# Design review: a minibinder for a DUF3833 domain-containing protein

The target is a DUF3833 domain-containing protein from Alphaproteobacteria.

Target sequence: MKHLFPLTCIAGLAFAGSASADPSPFCGNTGASDWAGVVEAFTGDWLIEHQSGYALMGPMVLPFPGDGEVETLSIALRGDRLEATHPQAQAPLVLRLADEPRWVVDKSDPYVPAPVLSPDDVGLMMGCDQMELPRLVGTSVAVVDGVQMNFTYRMMAIDWSNLFGIMEMTATVAGTPILARRTVWMRGIG

Starting binder: MEKLTIEERMEFYRKRQREEHEEWFERQAKAPASDEEAKFKKKYYRAVLRLSEGKLEDFDFDDDDDDDDEDDDLKKLIKIIVAFLRVFYV

Co-folded model of the target and the binder:
């Protein structure tokens, strides 16, 4: 079955192309000149949902199917950065503004599954290009069975109560490097 | 004019992800693999399936390849992937 690019099978996207998403109110903000003026808006209680993605383990690419697990985070302002905490997490997620290159994964790589965040995905969710948005990077760590797992979250705001992006995990198990990615949706609840 | 809610955009995105994952998964299942790779993928997919059904806490696969030497390394790899899937559980 050789339907790797069903050009006519994007019927839902074609209809969504005529249906519009309201652009993020943050579109057009390429810099973080007023981080102090906006960062406080993200404090409070949030739900975090880790969605589907994939893992790279040596030569293998392994999909993560699924409707992600939903957990509650408490986000507080600590100095000029945000800290997200969860009672069962080993470390807080420390969010800051990032000035990084575009981090959308290139779907042309045959070893990267297609459901990684593409420019079209960003357009659907944000209503503008990723480079027109303030971008948040968060890091955290956990240790399981003596293996350190390093987490990096790359988030963009859909609006004041909705962040969307990618979580990336790296680890080394018995000499085998692991890189895993999932998309992530965060929703303010309070 | 129709405007998609955030929930509708998210559901559309999840559906597309699922379809692309299924197509990608089918290609990987047909790809040539070494015996070691095939054995690992079989256990991995069983673990992922049990996670989606809420049954992953008994992590043994209850099959005939319970050689402790190989199973210890494989169990550790799968345990790390499961921890990644749960992110906040230890």
């Amino acid at each position: 079955m050789k339907h790797l690019f069903p050009l006519t099978c994007i019927a839902g996207l074609a209809f969504a192309g005529s249906a519009s998403a309201d652009p993020s109110p943050f579109c057009g903000n390429t810099g973080a000149s007023d981080w102090a003026g906006v960062v406080e808006a993200f404090t409070g209680d949030w739900l975090i949902e880790h969605q589907s993605g994939y893992a790279l383990m040596g030569p293998m690419v392994l999909p993560f199917p699924g409707d992600g697990e939903v957990e509650t985070l408490s986000i507080a302002l600590r100095g000029d950065r945000l800290e997200a905490t969860h009672p069962q997490a080993q470390a807080p997620l420390v969010l800051r503004l990032a000035d990084e290159p575009r981090w959308v994964v290139d779907k042309s790589d045959p070893y990267v599954p297609a459901p990684v965040l593409s420019p079209d995905d960003v357009g659907l969710m944000m209503g503008c290009d990723q480079m027109e948005l303030p971008r948040l990077v968060g890091t955290s760590v956990a240790v399981v069975d003596g293996v350190q797992m390093n987490f990096t979250y790359r988030m963009m705001a859909i609006d004041w109560s909705n962040l969307f992006g990618i979580m990336e995990m790296t680890a080394t198990v018995a000499g085998t490097p692991i890189l895993a990615r999932r998309t992530v949706w965060m929703r303010g609840i309070g | 004019m129709e405007k998609l809610t955030i929930e509708e955009r998210m559901e559309f995105y999840r559906k597309r992800q699922r379809e692309e994952h299924e197509e990608w998964f089918e290609r990987q299942a047909k790809a040539p693999a070494s015996d070691e790779e095939a054995k690992f993928k079989k256990k991995y997919y069983r673990a992922v399936l049990r996670l989606s059904e809420g049954k992953l806490e008994d992590f043994d696969f209850d099959d005939d390849d319970d050689d402790d030497d190989e199973d210890d390394d494989l169990k550790k790899l799968i345990k790390i992937i499961v921890a990644f899937l749960r992110v906040f559980y230890v």

All structures and effects on binding described here are computational predictions, not measurements.

## Mutant 1: binder position 45

With phenylalanine in place of Tyr45 in helix 2, computed binding goes up. The tyrosine only grazes target Pro63, whereas the phenylalanine rests against it, suggesting that a ring without the hydroxyl better suits this nonpolar spot. This mutant becomes the baseline, the design on which further substitutions are made and judged.

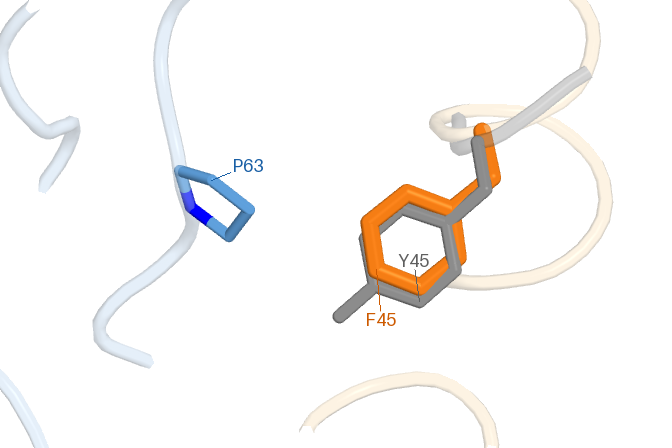
Phenylalanine (orange) in place of binder Tyr45 (gray), with target Pro63 (blue). These views use one predicted model apiece and draw its polar contacts as dashes; the text follows the consensus of the predictions, so the two can differ.

## Mutant 2: binder positions 3, 5 and 21

Glycine in place of Lys3, serine in place of Thr5 and tyrosine in place of His21 make the modelled interaction weaker. In helix 1, His21 lies against target Ser52, Pro63, Phe64 and Pro65 and hydrogen-bonds to the Phe64 backbone; the tyrosine merely brushes that area. The two positions in the opening loop have little target contact before or after, so position 21 is the likeliest cause, though it is not isolated. The baseline stands.

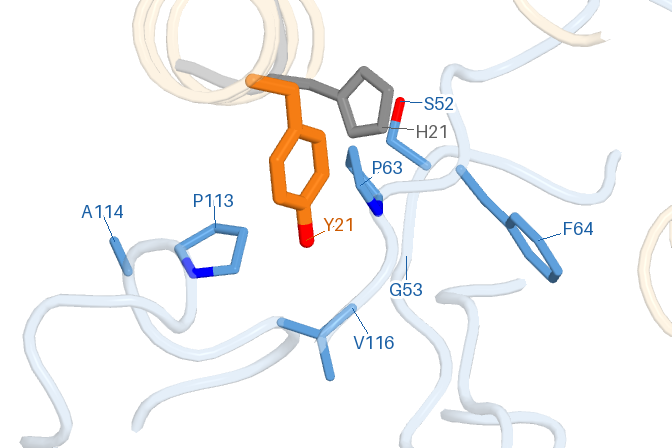
Tyrosine in place of binder His21, with target Ser52, Pro63, Phe64 and Pro113.

## Mutant 3: binder positions 9, 45 and 84

This mutant has tyrosine in place of Arg9, tryptophan in place of Phe45 and tyrosine in place of Phe84, and computed binding goes down. Position 9 in helix 1 gives up hydrogen bonds to the backbone of target Asp22 and Met125, and the tryptophan loses target Pro63. In helix 3, Tyr84 still sits among target Phe64, Met169 and Ala180. The losses at 9 and 45 are plausible causes, and nothing is kept.

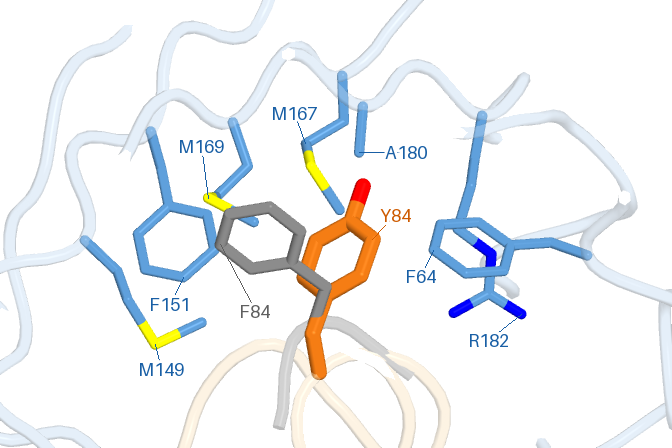
Tyrosine in place of binder Phe84, with target Phe64, Phe151, Met167, Met169 and Arg182.

## Mutant 4: binder positions 9, 21 and 90

Isoleucine in place of Arg9, phenylalanine in place of His21 and histidine in place of Val90 leave computed binding about level. The isoleucine still touches target Met125 but cannot make arginine's hydrogen bonds. The phenylalanine likewise keeps histidine's packing partners without its bond to target Phe64, while the terminal His90 makes only glancing contact. The contacts do not explain why these losses cost so little. The baseline is unchanged.

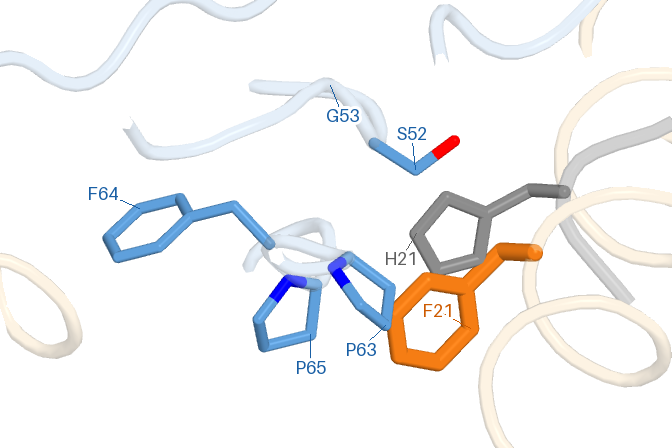
Phenylalanine in place of binder His21, with target Ser52, Pro63, Phe64 and Pro65.

## Mutant 5: binder position 85

With tryptophan in place of Leu85 in helix 3, the modelled interaction is about as strong as before. The larger ring keeps leucine's contacts with target Phe64 and Pro65, reaches Asp67 and hydrogen-bonds to the Pro65 backbone. There appears to be room for bulk here, but the added contacts bring no clear benefit, and leucine stays.

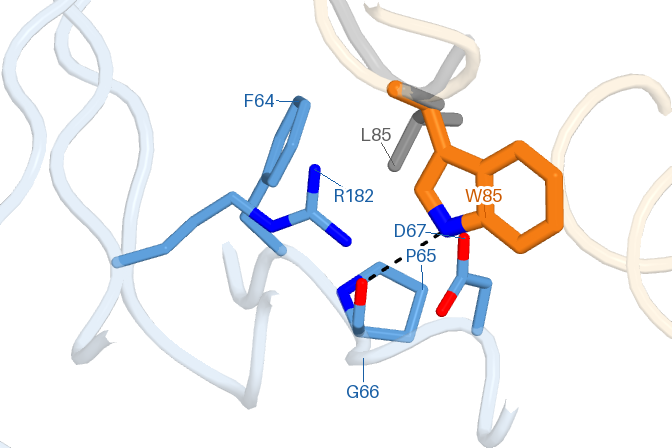
Tryptophan in place of binder Leu85, with target Phe64, Pro65, Asp67 and Arg182.

## Mutant 6: binder positions 6, 14 and 90

Given histidine in place of Ile6, lysine in place of Arg14 and glutamine in place of Val90, computed binding falls. In helix 1, His6 keeps contact with target Ile158 and adds a hydrogen bond to Asp159, while Lys14 preserves the salt bridge to target Glu49. The last residue trades target Val144 for Gln88. Reduced hydrophobic character at 6 or 90 may be responsible, and all three substitutions are dropped.

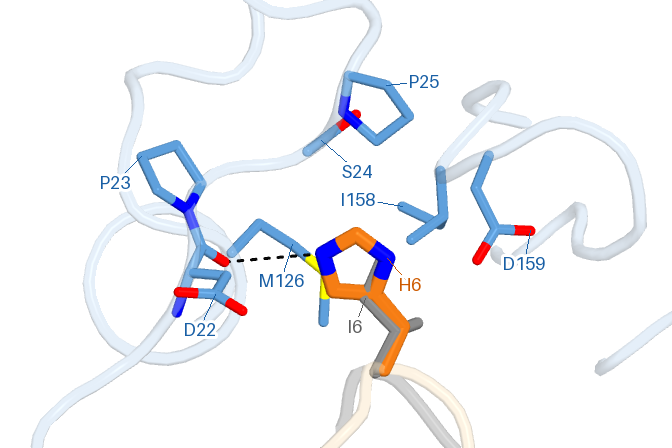
Histidine in place of binder Ile6, with target Met126, Ile158 and Asp159.

## Mutant 7: binder position 9

Lysine in place of Arg9, on its own, weakens the modelled interaction. Arginine touches target Ala21 and Met125 and hydrogen-bonds to the backbone of Asp22 and Met125; lysine retains only the packing against Met125. Since the charge is the same, arginine's broad, hydrogen-bonding tip probably matters in this baseline. Arg9 remains.

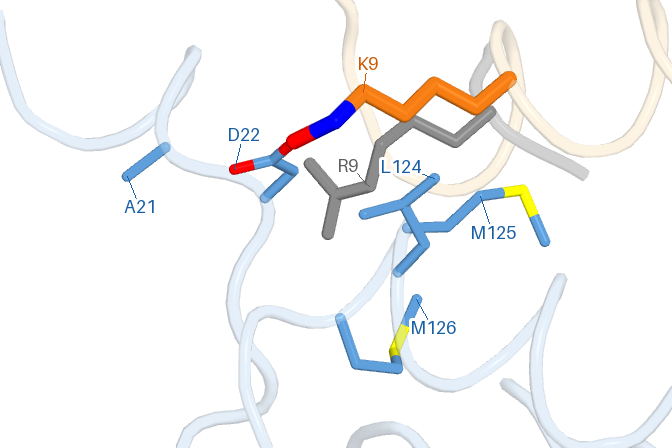
Lysine in place of binder Arg9, with target Ala21, Asp22, Leu124 and Met125.

## Mutant 8: binder positions 16, 17 and 87

Histidine in place of Arg16, glutamate in place of Gln17 and proline in place of Val87 send computed binding down. Position 16 has no lasting target contact either way, and the proline in the final loop keeps valine's partners, target His50 and Phe151. In helix 1, Glu17 bonds to target Ser52 but loses glutamine's hydrogen bonds to Thr183 and the target backbone. Glutamate lacks the amide's donor group, which may explain the decline. The baseline holds.

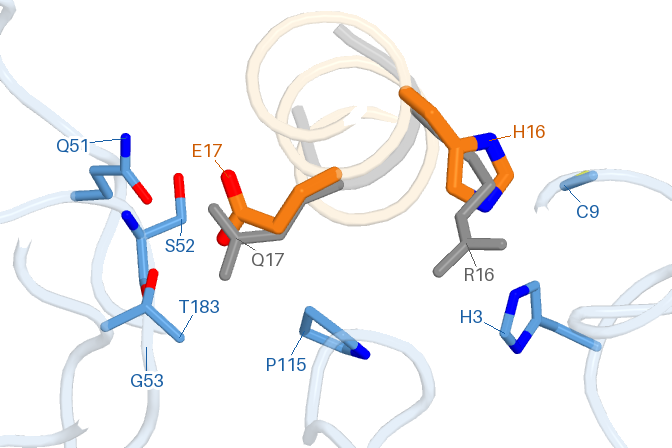
Glutamate in place of binder Gln17 and histidine in place of Arg16, with target Ser52, Pro115 and Thr183.

## Mutant 9: binder positions 6, 84 and 85

With phenylalanine in place of Ile6, tyrosine in place of Phe84 and isoleucine in place of Leu85, the modelled interaction gets stronger. Where Ile6 meets only target Ile158, the ring also reaches Met125, Met126, Asn162, Phe164 and Trp185, a mostly hydrophobic patch. Binder Tyr84 occupies the pocket lined by target Phe64, Phe151, Met167 and Met169, adding hydrogen bonds to the backbone of Met167 and Arg182. Binder Ile85 stays against target Phe64.

Fuller packing at 6 and a satisfied hydroxyl at 84 could both contribute. Neither is isolated, and the same tyrosine lacks those bonds in mutant 3. All three substitutions enter the baseline.

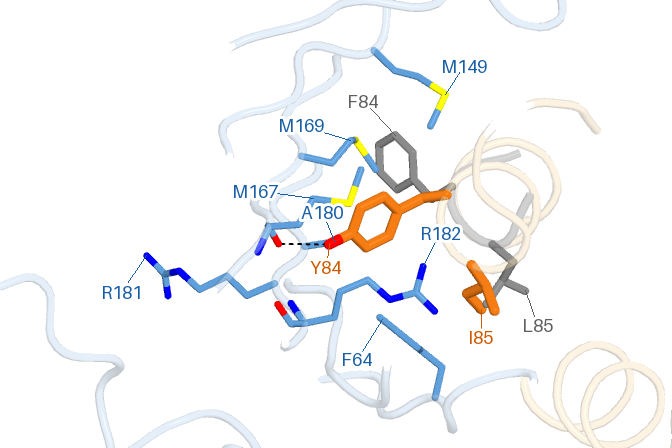
Tyrosine in place of binder Phe84 and isoleucine in place of Leu85, with target Phe64, Met167, Met169 and Arg182.

## Mutant 10: binder positions 21, 24 and 77

Tyrosine in place of His21, alanine in place of Trp24 and serine in place of Leu77 raise computed binding. The tyrosine adds target Pro65 to its contacts with Pro63 and Phe64. The smaller residues shed contacts: Ala24 in helix 1 keeps only target Pro63, and Ser77 in helix 3 only target Met57.

Tyr21 sits much more closely on the target than in mutant 2, perhaps because removing the tryptophan one helical turn away makes room. That is an inference, since the substitutions arrive together. This mutant is the new baseline.

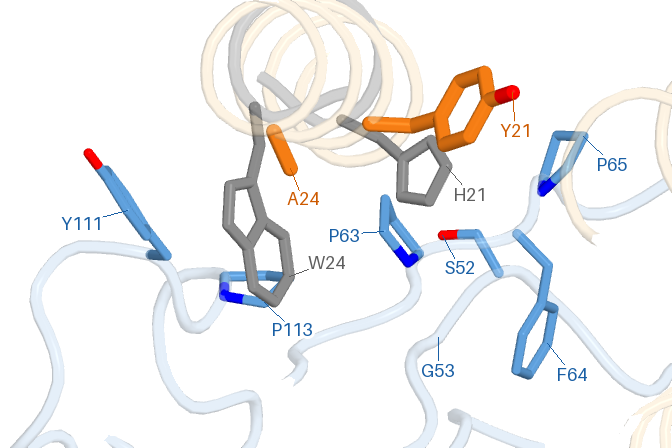
Alanine in place of binder Trp24 and tyrosine in place of His21, with target Pro63, Phe64, Pro65 and Pro113.

## Mutant 11: binder positions 40, 84 and 88

With leucine in place of each of Phe40, Tyr84 and Phe88, computed binding goes down sharply. Position 40 in helix 2 loses target Met57 and Leu62. Position 84 loses its side-chain hydrogen bonds and part of its pocket, and loop position 88 keeps target Glu71 but lets go of His50, Leu73, His86 and Ala89. Leucine seems too small to cover what these rings cover, though each site's share is unknown. The aromatic residues stay.

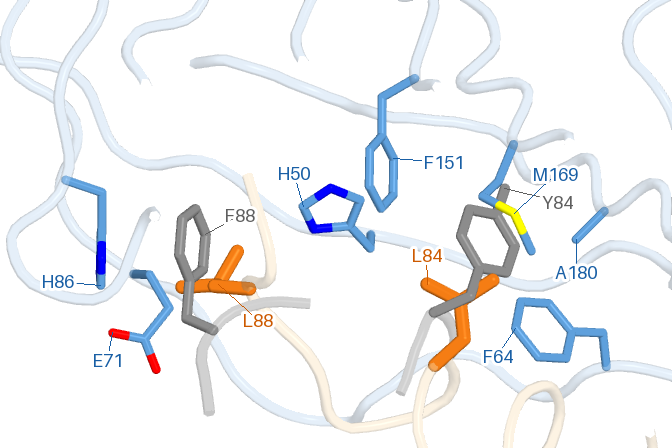
Leucine in place of binder Tyr84 and Phe88, with target His50, Phe64, Glu71, Phe151 and Met169.

## Mutant 12: binder position 76

Leucine in place of Lys76 in helix 3 makes little difference to the modelled interaction. Both side chains lie against target Val147 and Val173, so lysine's hydrocarbon stem probably already supplies what leucine offers. The baseline keeps its lysine.

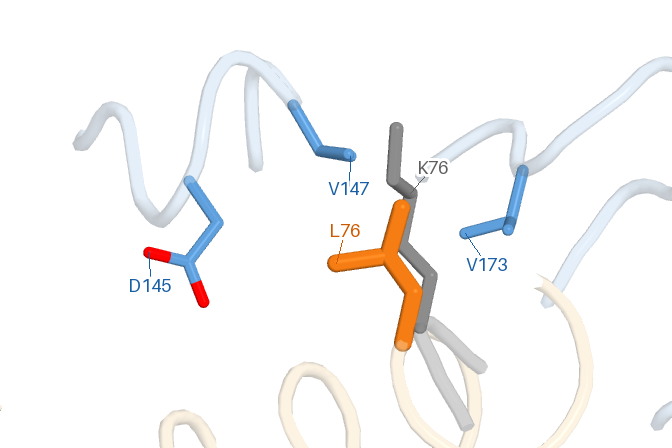
Leucine in place of binder Lys76, with target Asp145, Val147 and Val173.

## Mutant 13: binder position 9

Lysine in place of Arg9, now on the current baseline, leaves computed binding essentially unchanged. Hydrogen bonds to the backbone of target Leu124 and Met125 disappear, and only packing against Met125 remains. A similar loss is costly in mutant 7; the binder's Phe6 may now secure this patch well enough to compensate. Arginine is retained.

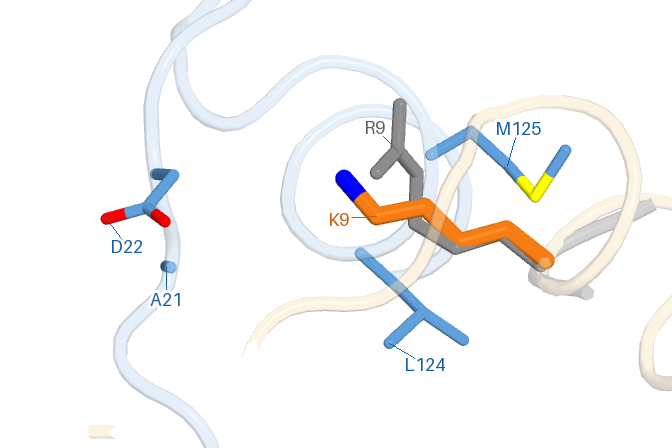
Lysine in place of binder Arg9, with target Ala21, Asp22, Leu124 and Met125.

## Mutant 14: binder positions 20, 80 and 83

With proline in place of Glu20, leucine in place of Ile80 and aspartate in place of Ala83, the modelled interaction gets weaker. In helix 3, Leu80 loses target Val144 and Met169. The aspartate gives up alanine's contacts with target Val144 and Met149 and brings a negative charge near Asp145. The proline gains target Pro113 and Pro115 but may strain helix 1. Any of these could hurt, and none is carried forward.

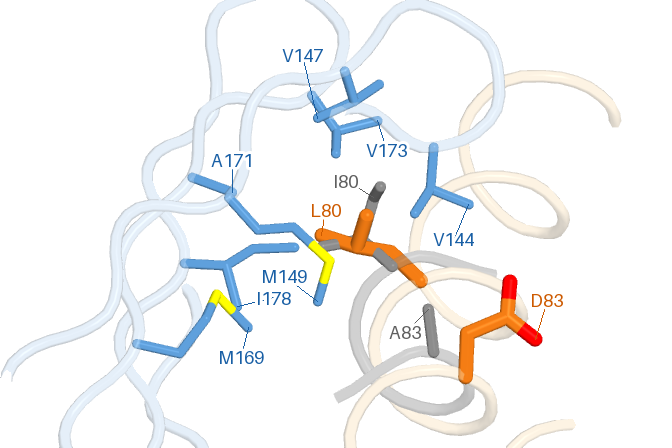
Leucine in place of binder Ile80 and aspartate in place of Ala83, with target Val144, Val147, Met149 and Met169.

## Mutant 15: binder positions 9, 82 and 89

This mutant combines lysine in place of Arg9, isoleucine in place of Val82 and lysine in place of Tyr89, and computed binding holds about steady. Here Lys9 does hydrogen-bond to the target backbone, at Asp22 and Met125. Position 82 in helix 3 has no persistent partner, and loop residue Tyr89 only skims target Gln88, so there is probably little to lose. The baseline stays as it is.

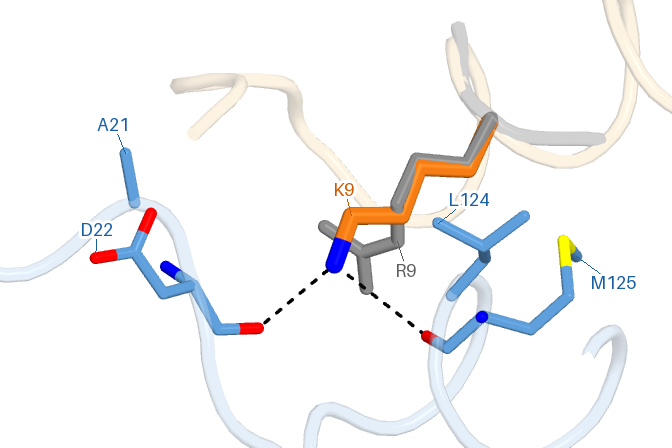
Lysine in place of binder Arg9, with target Ala21, Asp22, Leu124 and Met125.

## Mutant 16: binder positions 10, 28 and 86

Phenylalanine in place of Met10, serine in place of Gln28 and glutamine in place of Arg86 leave the modelled interaction much the same. In helix 1, Phe10 keeps target Phe164 and Trp185 but loses Met125, and Ser28 hydrogen-bonds to the backbone of target Val61. Position 86 stays out of regular contact. Binder Phe6 also loses part of its patch, suggesting that the neighbouring rings compete for one surface. None is adopted.

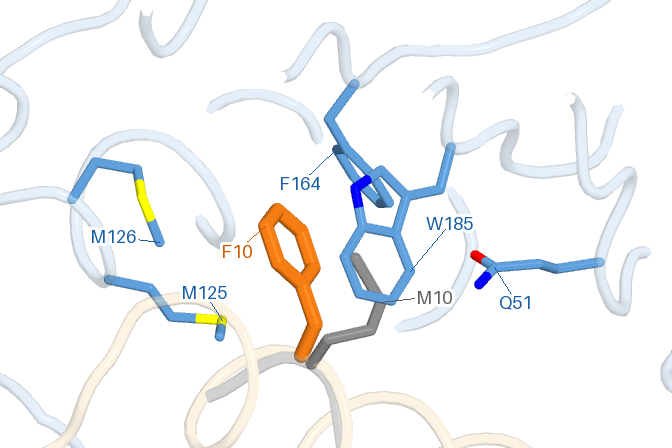
Phenylalanine in place of binder Met10, with target Met125, Phe164 and Trp185.

## Mutant 17: binder positions 13, 17 and 85

With serine in place of Tyr13, tyrosine in place of Gln17 and phenylalanine in place of Ile85, computed binding goes down. In helix 1, Tyr13 spans target Asp121, Met125, Phe164 and Thr183, whereas serine reaches only Met125. The new rings at 17 and 85 add contacts, but binder Tyr21 and Phe45 both lose target Pro63. The gap at 13 and this rearrangement may outweigh the gains. The baseline is kept.

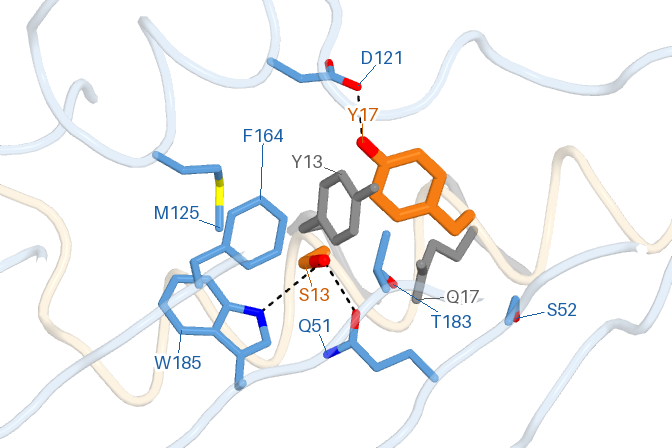
Serine in place of binder Tyr13 and tyrosine in place of Gln17, with target Asp121, Met125, Phe164 and Thr183.

## The resulting design and what the target wants

The best design is mutant 10, whose computed binding is far stronger than the starting binder's. It carries Phe6, Tyr21, Ala24, Phe45, Ser77, Tyr84 and Ile85.

Final binder: MEKLTFEERMEFYRKRQREEYEEAFERQAKAPASDEEAKFKKKYFRAVLRLSEGKLEDFDFDDDDDDDDEDDDLKKSIKIIVAYIRVFYV

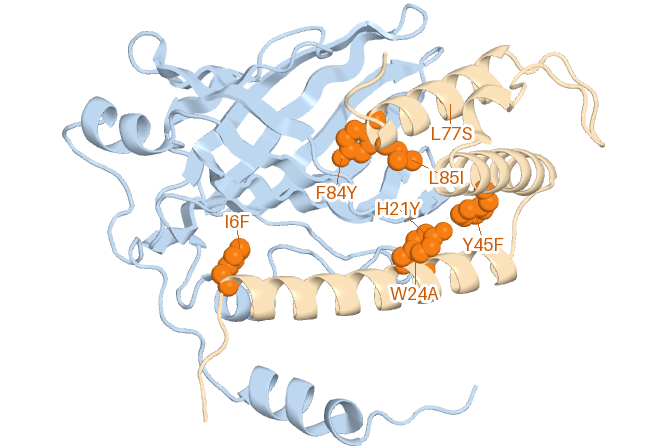
The final complex, with the target pale blue, the binder pale orange and side chains that differ from the start as orange spheres.

The predictions favor a binder that covers the target's hydrophobic patches with well-fitted rings and hydrogen-bonds to nearby backbone. At the binder's C-terminal end, that means Tyr84 in the pocket around target Phe151, Met167 and Met169, and Phe88 beside target His50 and Leu73. Nonpolar Ile80 and Ala83 cover target Val144 and Met149.

Along helix 1, the favored set is Phe6, Met10 and Tyr13 over target Met125, Phe164 and Trp185, with Gln17 hydrogen-bonding to target Thr183. Arginine is the safer choice at 9, although the final design tolerates lysine. The target strand and loop from Met57 to Pro65 take the binder's aromatic residues at 21, 40, 44 and 45. Phe45 is the only gain shown by a lone substitution, and Tyr21 is favored only in a design that also has small residues at 24 and 77.

The predictions argue most strongly against shrinking the rings at 40, 84 and 88 together. From other combined substitutions, they also caution against a small residue at 13, acidic residues at 17 or 83, and proline at 20. Extra bulk at 10 or 85 and extra hydrophobicity at 76 show no computed benefit, so a close fit appears to matter more than size alone.